The target is a DUF4258 domain-containing protein from *Brevundimonas* sp., and the binder is a nanobody, a single antibody domain of 114 residues. The structures and the outcomes here are all computed: a model predicts each complex and judges its interface, and nothing is measured, so whether any of these designs really binds is unknown.

Target sequence: MARGQGPWTPAQATQHINSCAKRDDLQLSWTHHATERMRERGLVMSDLLYLLKTGFVHDEAEASTREGFFKYRVEGTTPNSNRRAVRVVVIPDPKSSGMKLVTIMWRDER

Starting design: QVQLQESGGGLVQAGGSLRLSCAASGSIKGIKYMGWYRQAPGKQREFVAISLIISDNYAGSVKGRFTISRDNAKNTVYLQMNSLEPEDTAVYYCNVGPRDGDYWGQGTQVTVSA

The two are predicted to dock like this:
């Protein structure tokens, strides 16, 4: 699945994240910040799961505060986004199906 | 198609407990998540808890007080709500997802009096 600890190219990150999101053993964690951002935008769990399964990483990885872990921006539209593109920032675990949601936003917001 | 039947709401005094149930029926093959949202009057609907196949997640405001569980044989999700506070007053909605979209219950009223 993943080719190592990272940082991954956008294509490698897309493949890893999409594959993990489809698994029955998917483990998600998220911050209170992330849940507030979803509520403010009218987005629900199905939007998040859809985005992780079908979205794309276009940008280079960003370092996280934890060595060996990287942030990736996954982007796409979702069932409740009214055709507006959504961006989620995630930190995947390269050795499992686990992912931590850092935040979520509209792609076109600052 | 998925049909959802919620139950277990009602009026309770602060500090009390309630247990919500939501039974799913119909085309339920491959349900990946079952969970709960709530909406108080004049507020946006907010996340409460969700059960994925092997993990559970909670909103910060209910963590430690609410417990989600599933009975996969009955395709039923439960929300045990302890130490209820007036701020928990809301209509609680069951939310269930197979892969393609949202299925929502009609809602059950929970009212917590001081």
């Amino acid at each position: 699945m993943a080719r190592g600890q990272g940082p991954w190219t956008p294509a490698q990150a897309t493949q890893h994240i999409n594959s993990c999101a489809k698994r029955d053993d998917l483990q998600l964690s998220w911050t209170h910040h992330a849940t507030e951002r979803m509520r403010e935008r009218g987005l629900v769990m199905s939007d998040l799961l859809y985005l992780l399964k079908t979205g794309f990483v276009h940008d280079e990885a960003e370092a996280s505060t934890r060595e060996g872990f990287f942030k990736y921006r996954v982007e796409g539209t979702t069932p409740n986004s009214n055709r507006r593109a959504v961006r989620v920032v995630v930190i995947p675990d390269p050795k499992s199906s686990g992912m931590k949601l850092v935040t979520i936003m509209w792609r076109d917001e600052r | 198609q998925v049909q959802l039947q919620e139950s277990g709401g009602g009026l309770v005094q602060a500090g009390g407990s309630l247990r919500l149930s939501c039974a799913a029926s119909g085309s339920i093959k491959g349900i990946k998540y079952m969970g709960w949202y709530r909406q108080a009057p004049g507020k946006q609907r907010e996340f409460v808890a969700i059960s994925l196949i092997i993990s559970d997640n909670y909103a910060g405001s209910v963590k430690g007080r609410f417990t989600i569980s599933r009975d996969n044989a009955k395709n039923t999700v439960y929300l045990q709500m302890n130490s209820l506070e007036p701020e928990d007053t809301a209509v609680y909605y069951c939310n269930v997802g197979p892969r393609d979209g949202d299925y929502w219950g009609q809602g059950t009223q929970v009212t917590v009096s001081a």

Residues are numbered sequentially along each chain, not by an antibody scheme.

In the predicted complex, the nanobody covers a target surface made of a loop (R23 to L26), the strand that follows it (Q27 to W30) and a nearby helix that includes M45, S46 and L49. The binder's CDR2 does much of the work: I53 and I54 lie against the target's D24, D25 and Q27, L52 rests on L28, I50 reaches W30 and M45, and N57 hydrogen-bonds to the backbone of L28. From CDR1, K32 hydrogen-bonds to the backbone of R23, while Y33 covers S46 and L49. From CDR3, D102 hydrogen-bonds to S46 and N80. Framework residues Y37, E46, F47 and W104 fill in the edge, touching V44, M45, R39, W30 and T35.

This starting design is the first parent sequence. Each candidate changes one or two residues of the current parent and replaces it only if predicted to be better.

### Candidate 1: positions 57 and 102

The changes are N to M at position 57 and D to Q at position 102. In the parent sequence, N57 hydrogen-bonds to the backbone of L28 and sits against W30, and D102 hydrogen-bonds to the target's S46 and N80.

Predicted binding to the target moves downward, so the parent sequence stays. M57 now lies against S29 and W30 without the hydrogen bond, and Q102 keeps S46 but loses N80. The lost polar contacts may explain the drop, though the pair can't be separated here.

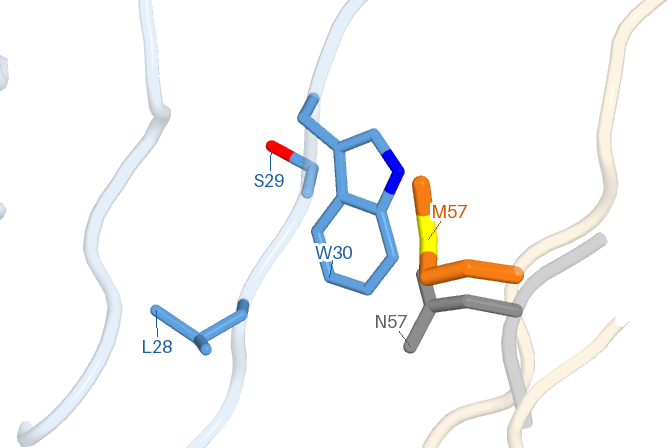
N to M at position 57, beside the target's L28, S29 and W30; the old side chain is gray, the new one orange and the target's residues blue. These views use one predicted model apiece and draw its polar contacts as dashes; only those that persist from model to model count as bonds in the text.

### Candidate 2: positions 54 and 55

The changes are I to S at position 54 and S to P at position 55, both in CDR2. I54 covers the target's D25 and Q27, while S55 only grazes L26 and Q27.

Engagement of the target by this variant is predicted to wane, and the parent sequence is kept. S54 makes only slight contact with L26 and Q27, P55 makes no lasting contact, and I53 picks up D25. A likely reason is that serine is too small to replace the surface isoleucine covered.

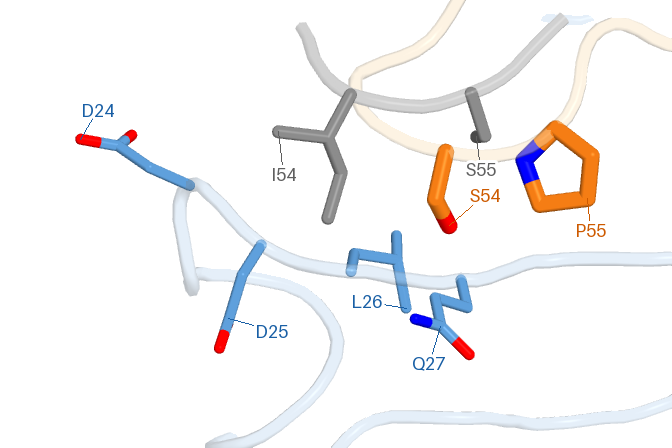
I to S at position 54 and S to P at position 55, near the target's D24, D25, L26 and Q27.

### Candidate 3: positions 50 and 57

The changes are I to L at position 50 and N to R at position 57. I50 packs against the target's W30 and M45; N57 holds the backbone of L28 and touches W30.

With both changes, the complex seems more loosely bound in the model, and the parent sequence stands. R57 keeps the hydrogen bond to L28 and adds S29, but L50 touches only M45, and the binder's L52 comes away from L28. Lost hydrophobic contact is a plausible cause, without showing which change is responsible.

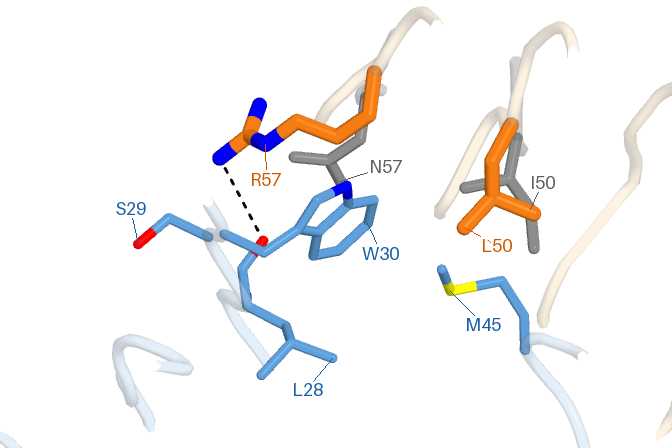
N to R at position 57 and I to L at position 50, near the target's L28, S29, W30 and M45.

### Candidate 4: positions 32 and 57

The changes are K to R at position 32 and N to M at position 57. K32, in CDR1, hydrogen-bonds to the backbone of R23, and N57 has the contacts already described.

Predicted binding to the target moves upward, and this variant becomes the parent sequence, carrying R32 and M57. R32 hydrogen-bonds to the backbone of both A21 and R23, despite lying close to the target's K53, which is also positive. M57 spreads over L28, S29 and W30, while Y33 leaves S46 and I50 leaves W30. The extra hydrogen bonding and the broader hydrophobic contact both probably help, but their shares are unknown.

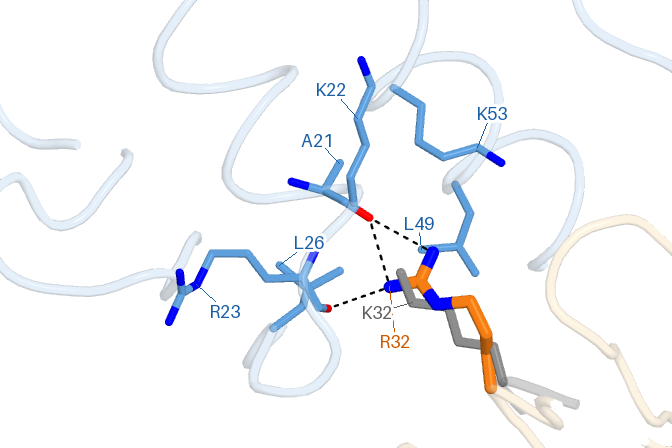
K to R at position 32, near the target's A21, K22, R23, L26, L49 and K53.

### Candidate 5: position 33

The change is Y to G at position 33, in CDR1. In the parent sequence, Y33 packs against the target's M45 and L49.

Engagement of the target by this variant is predicted to wane sharply, and the parent sequence is unchanged. The model can't place G33 reliably, so its contacts can't be read. Glycine has no side chain to cover M45 and L49, which probably accounts for much of the loss.

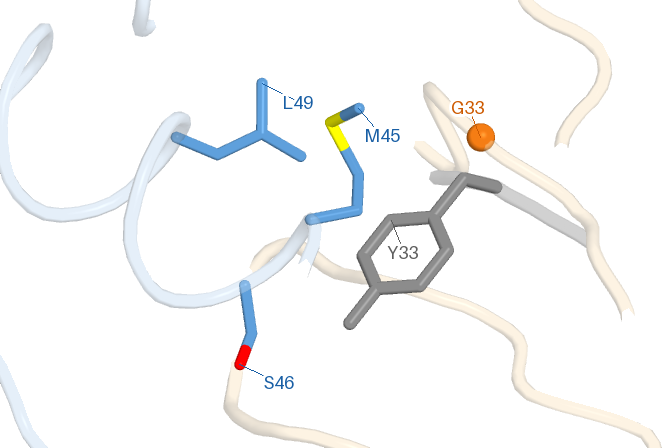
Y to G at position 33, beside the target's M45, S46 and L49.

### Candidate 6: positions 95 and 100

The changes are N to Y at position 95 and D to N at position 100, both in CDR3. N95 lightly touches the target's M45, and D100 lightly touches the target's K53.

With these changes, the complex seems much more loosely bound by the model's estimate, and the parent sequence remains. Yet Y95 gains plenty: it packs on V44 and M45 and hydrogen-bonds to the backbone of M45 and S46. N100 loses its touch on K53, and D102 no longer packs on S46. These small losses don't explain so large a drop.

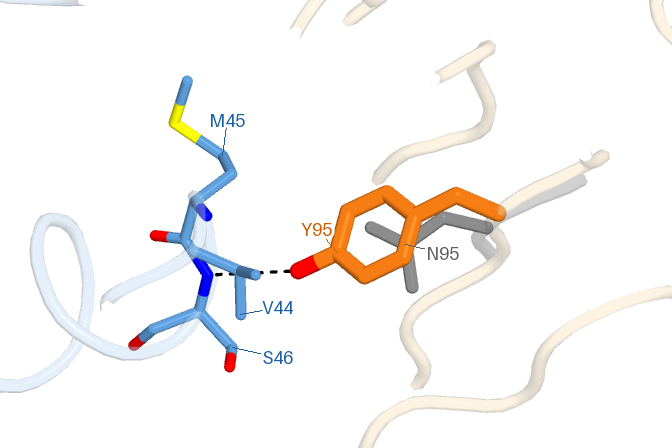
N to Y at position 95, beside the target's V44, M45 and S46.

### Candidate 7: position 55

The change is S to D at position 55. S55 makes light contact with the target's L26, Q27 and L28.

Predicted binding to the target moves steeply downward, and the parent sequence holds. The model gives no dependable position for D55. Since the target's D24 and D25 are nearby, repulsion between negative charges is a reasonable inference.

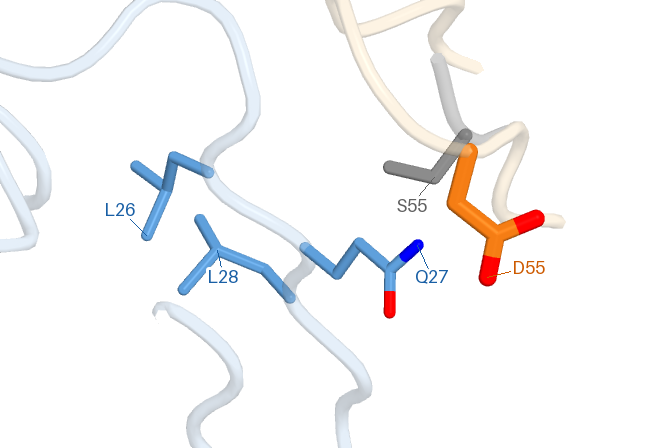
S to D at position 55, with the variant laid onto the earlier design's pose, near the target's L26, Q27 and L28.

### Candidate 8: positions 32 and 50

The changes are R to M at position 32 and I to V at position 50. R32 hydrogen-bonds to the backbone of A21 and R23, and I50 packs on M45.

Engagement of the target by this variant is expected to wane, and the parent sequence is retained. M32 packs on L26 but cannot make the arginine's side-chain hydrogen bonds, a likely cost. V50 still meets M45, and the binder's E46 lets go of R39. The two changes come together, so neither can be singled out.

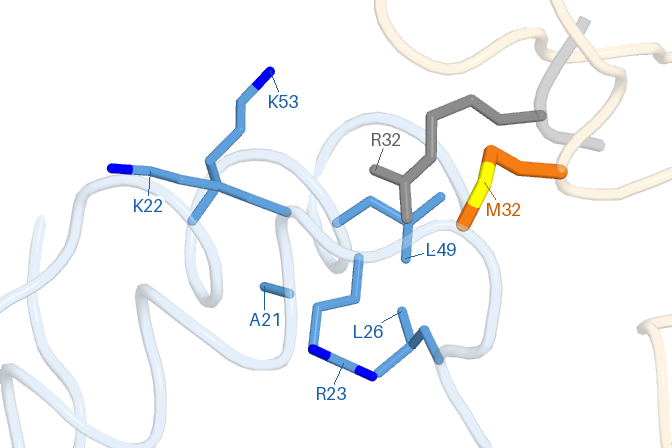
R to M at position 32, near the target's A21, K22, R23, L26, L49 and K53.

### Candidate 9: position 53

The change is I to K at position 53, in CDR2. I53 packs against the target's D24.

With this change, the complex seems more tightly bound in the prediction, and K53 joins the parent sequence. The binder's K53 still packs on D24, now offering a positive charge to a negative one, which probably suits this spot better than a greasy side chain. Elsewhere, S55 hydrogen-bonds to the backbone of L28, M57 reaches M45, and D100 forms a salt bridge with the target's own K53.

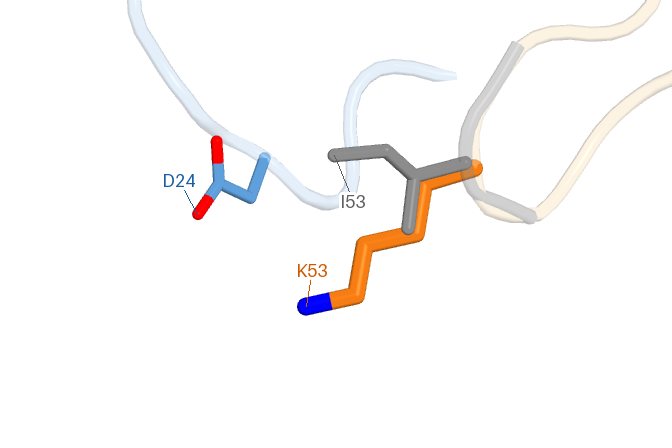
I to K at position 53, beside the target's D24.

### Candidate 10: positions 57 and 99

The changes are M to K at position 57 and R to N at position 99. M57 covers L28, S29, W30 and M45. R99, in CDR3, forms a salt bridge with D24, and its backbone hydrogen-bonds to the target's K53.

Predicted binding to the target moves far downward, and the parent sequence stays in place. K57 hydrogen-bonds to the backbone of L28 but packs only on W30. N99 keeps the backbone link to K53 and loses the salt bridge. Less hydrophobic cover and a lost charge pair both fit the result, in unknown proportion.

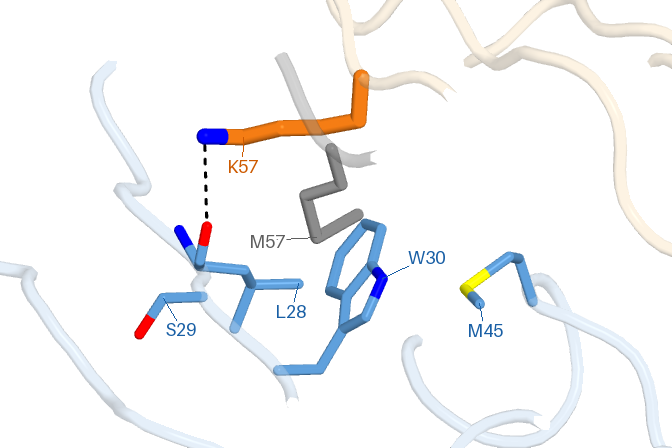
M to K at position 57, near the target's L28, S29, W30 and M45.

### Candidate 11: positions 54 and 55

The changes are I to A at position 54 and S to N at position 55. I54 packs on D25 and Q27, and S55 hydrogen-bonds to the backbone of L28.

Engagement of the target by this variant is predicted to intensify, and A54 and N55 enter the parent sequence. Both keep the contacts of the residues they replace, while F47 moves off T35. The contacts therefore don't show where the gain comes from, or which change brings it.

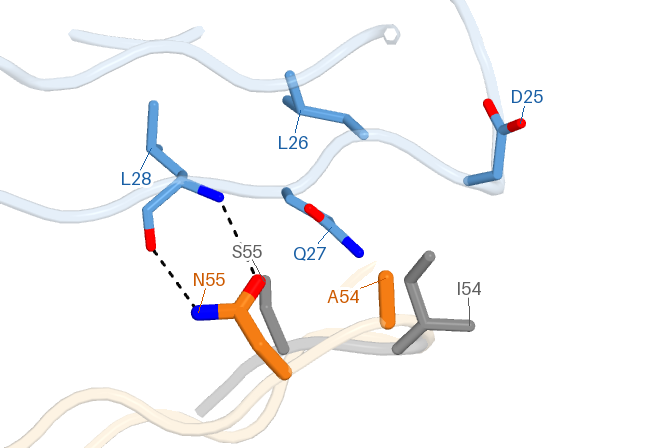
I to A at position 54 and S to N at position 55, near the target's D25, L26, Q27 and L28.

### Candidate 12: positions 57 and 102

The changes are M to T at position 57 and D to H at position 102. M57 covers L28, S29, W30 and M45; D102 hydrogen-bonds to S46 and packs on it.

With both changes, the complex seems far more loosely bound, as modelled, and the parent sequence is kept. T57 touches only W30, whereas H102 keeps both contacts with S46. A54 also leaves Q27, and R99 and Q44 each lose a hydrogen bond to the target's backbone. Threonine's smaller size probably contributes, though the histidine can't be cleared.

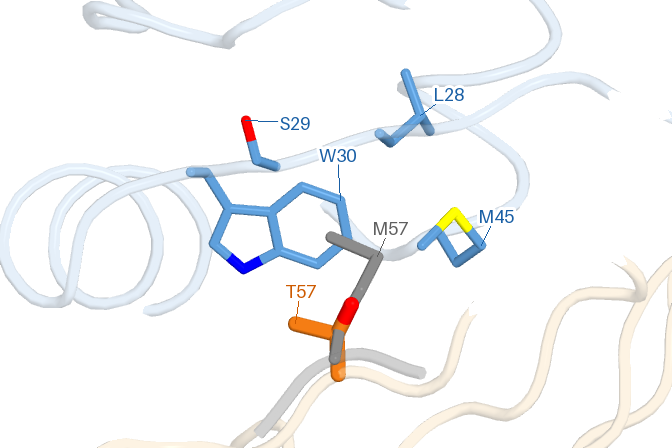
M to T at position 57, near the target's L28, S29, W30 and M45.

### Candidate 13: positions 52 and 55

The changes are L to F at position 52 and N to R at position 55. L52 packs on the target's L28, and N55 hydrogen-bonds to that residue's backbone.

Predicted binding to the target moves strongly downward, and the parent sequence is unaltered. F52 touches more, reaching L26, L28 and L49, but R55 swaps its hydrogen bond for packing on S29. The binder's K53 leaves D24, and Q44 loses its hydrogen bonds to R39. The lost polar contacts may outweigh the added aromatic bulk.

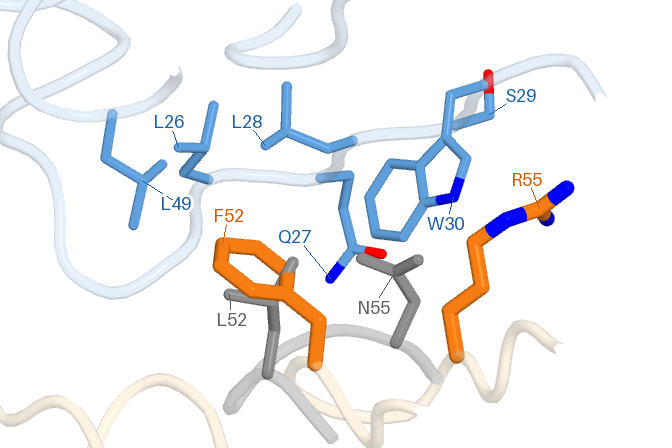
L to F at position 52 and N to R at position 55, near the target's L26, Q27, L28, S29, W30 and L49.

### Candidate 14: positions 52 and 55

The changes are L to V at position 52 and N to D at position 55. The residues replaced are again L52, on L28, and N55, bonded to the backbone of L28.

Engagement of the target by this variant is predicted to wane severely, and the parent sequence persists. Neither new residue can be placed with any certainty. An acid at position 55, near D24 and D25, again suggests charge repulsion, but valine's shorter side chain may matter too.

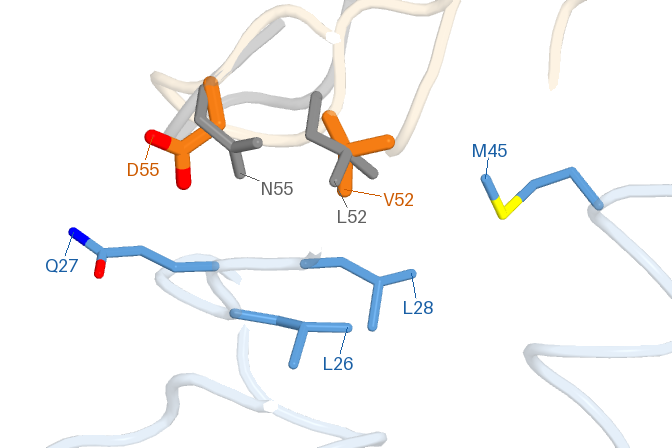
N to D at position 55 and L to V at position 52, with the variant laid onto the earlier design's pose, near the target's L26, Q27, L28 and M45.

### Candidate 15: position 52

The change is L to I at position 52, tested alone. L52 packs on the target's L28.

With this change, the complex seems much more loosely bound, according to the model, and the parent sequence stays. I52 only skims L26 and L28. R32 loses its bond to the backbone of R23, R99 loses K22, and Y33 slips off M45. Isoleucine is as greasy as leucine and much the same size, so the difference in side-chain shape is the likelier cause.

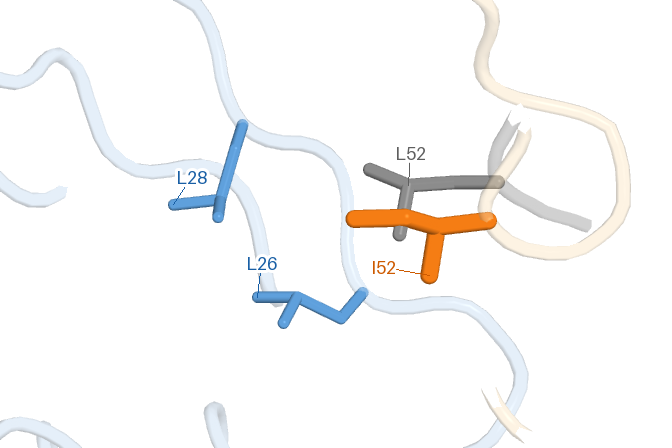
L to I at position 52, beside the target's L26 and L28.

### Candidate 16: positions 57 and 101

The changes are M to F at position 57 and G to K at position 101. M57 covers L28, S29, W30 and M45, while G101 lightly touches S46.

Predicted binding to the target moves well downward, and the parent sequence remains. F57 packs only on W30, and K101 adds nothing at S46. Y33 and I50 gain contacts, but E46 and Q44 loosen their hold on R39. The aromatic ring's narrower coverage is a possible reason, with the lysine's effect unresolved.

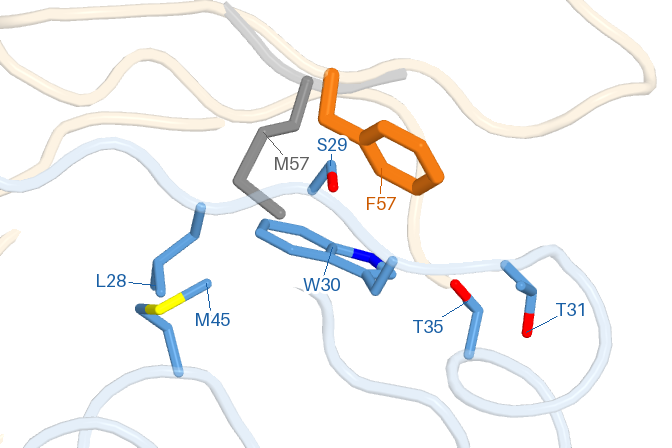
M to F at position 57, near the target's L28, S29, W30, T31, T35 and M45.

### Candidate 17: position 100

The change is D to A at position 100, in CDR3. D100 forms a salt bridge with the target's K53.

Engagement of the target by this variant is predicted to wane, and the parent sequence is again retained. A100 makes no steady contact. Alanine has no charge to offer the lysine, so losing the salt bridge is the likely reason.

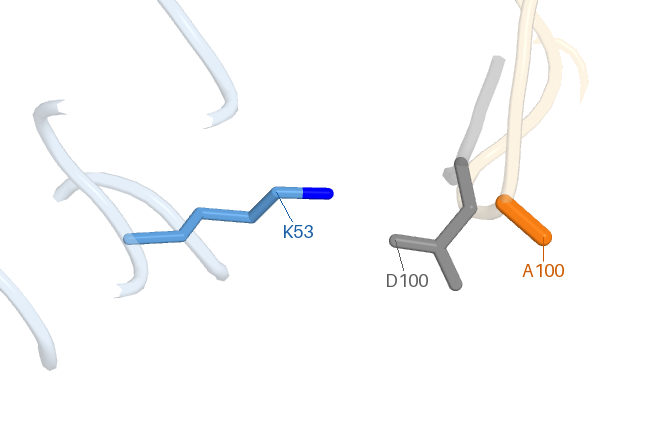
D to A at position 100, beside the target's K53.

### The best design

The best design overall is the parent sequence set by candidate 11. It differs from the start by K32R, I53K, I54A, S55N and N57M, and is predicted to bind far better.

Best design: QVQLQESGGGLVQAGGSLRLSCAASGSIKGIRYMGWYRQAPGKQREFVAISLKANDMYAGSVKGRFTISRDNAKNTVYLQMNSLEPEDTAVYYCNVGPRDGDYWGQGTQVTVSA

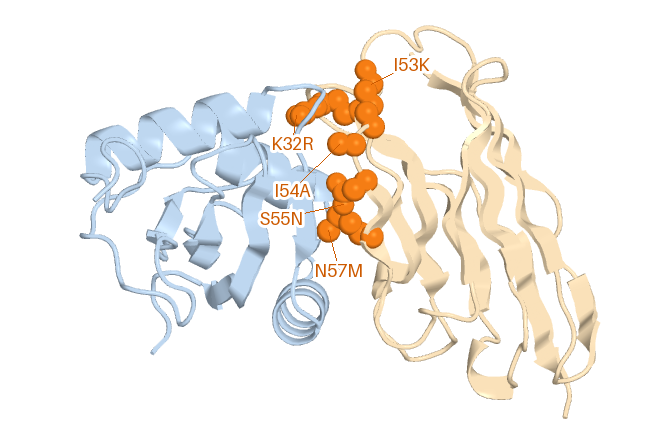
The whole complex, with the target in pale blue, the binder in pale orange and the side chains that differ from the start as orange spheres.

### What this target wants from a binder

The predictions favor matching charge around the target's loop. D24 suits positive side chains: lysine at position 53 helps on its own, and R99 adds a second salt bridge. The target's K53 wants an acid, and removing D100 alone is costly. Position 55 favors a small polar residue that can hydrogen-bond to the backbone of L28. Aspartate there does badly alone and in a pair, and arginine also fails, though alongside another change.

The strand and helix want well-fitted hydrophobic cover. Leucine at position 52 looks hard to replace: isoleucine alone is far worse, and valine and phenylalanine fail in pairs. Tyrosine at position 33 should stay in preference to glycine. At position 57, methionine spans L28 to W30 and M45, and lysine, threonine and phenylalanine all do much worse, but always with a second change. Isoleucine at position 50 is also best left alone, with the same doubt.

Arginine at position 32 is favored for its hydrogen bonds to the backbone of A21 and R23, though it was never tested alone. Alanine at position 54 keeps the contacts that serine loses, but its own contribution is unproven. More contact isn't always better, as Y95 and F52 show. What to avoid is acid beside D24 and D25, lost charge pairs, and bulk or trimming that disturbs the CDR2 contacts along the strand.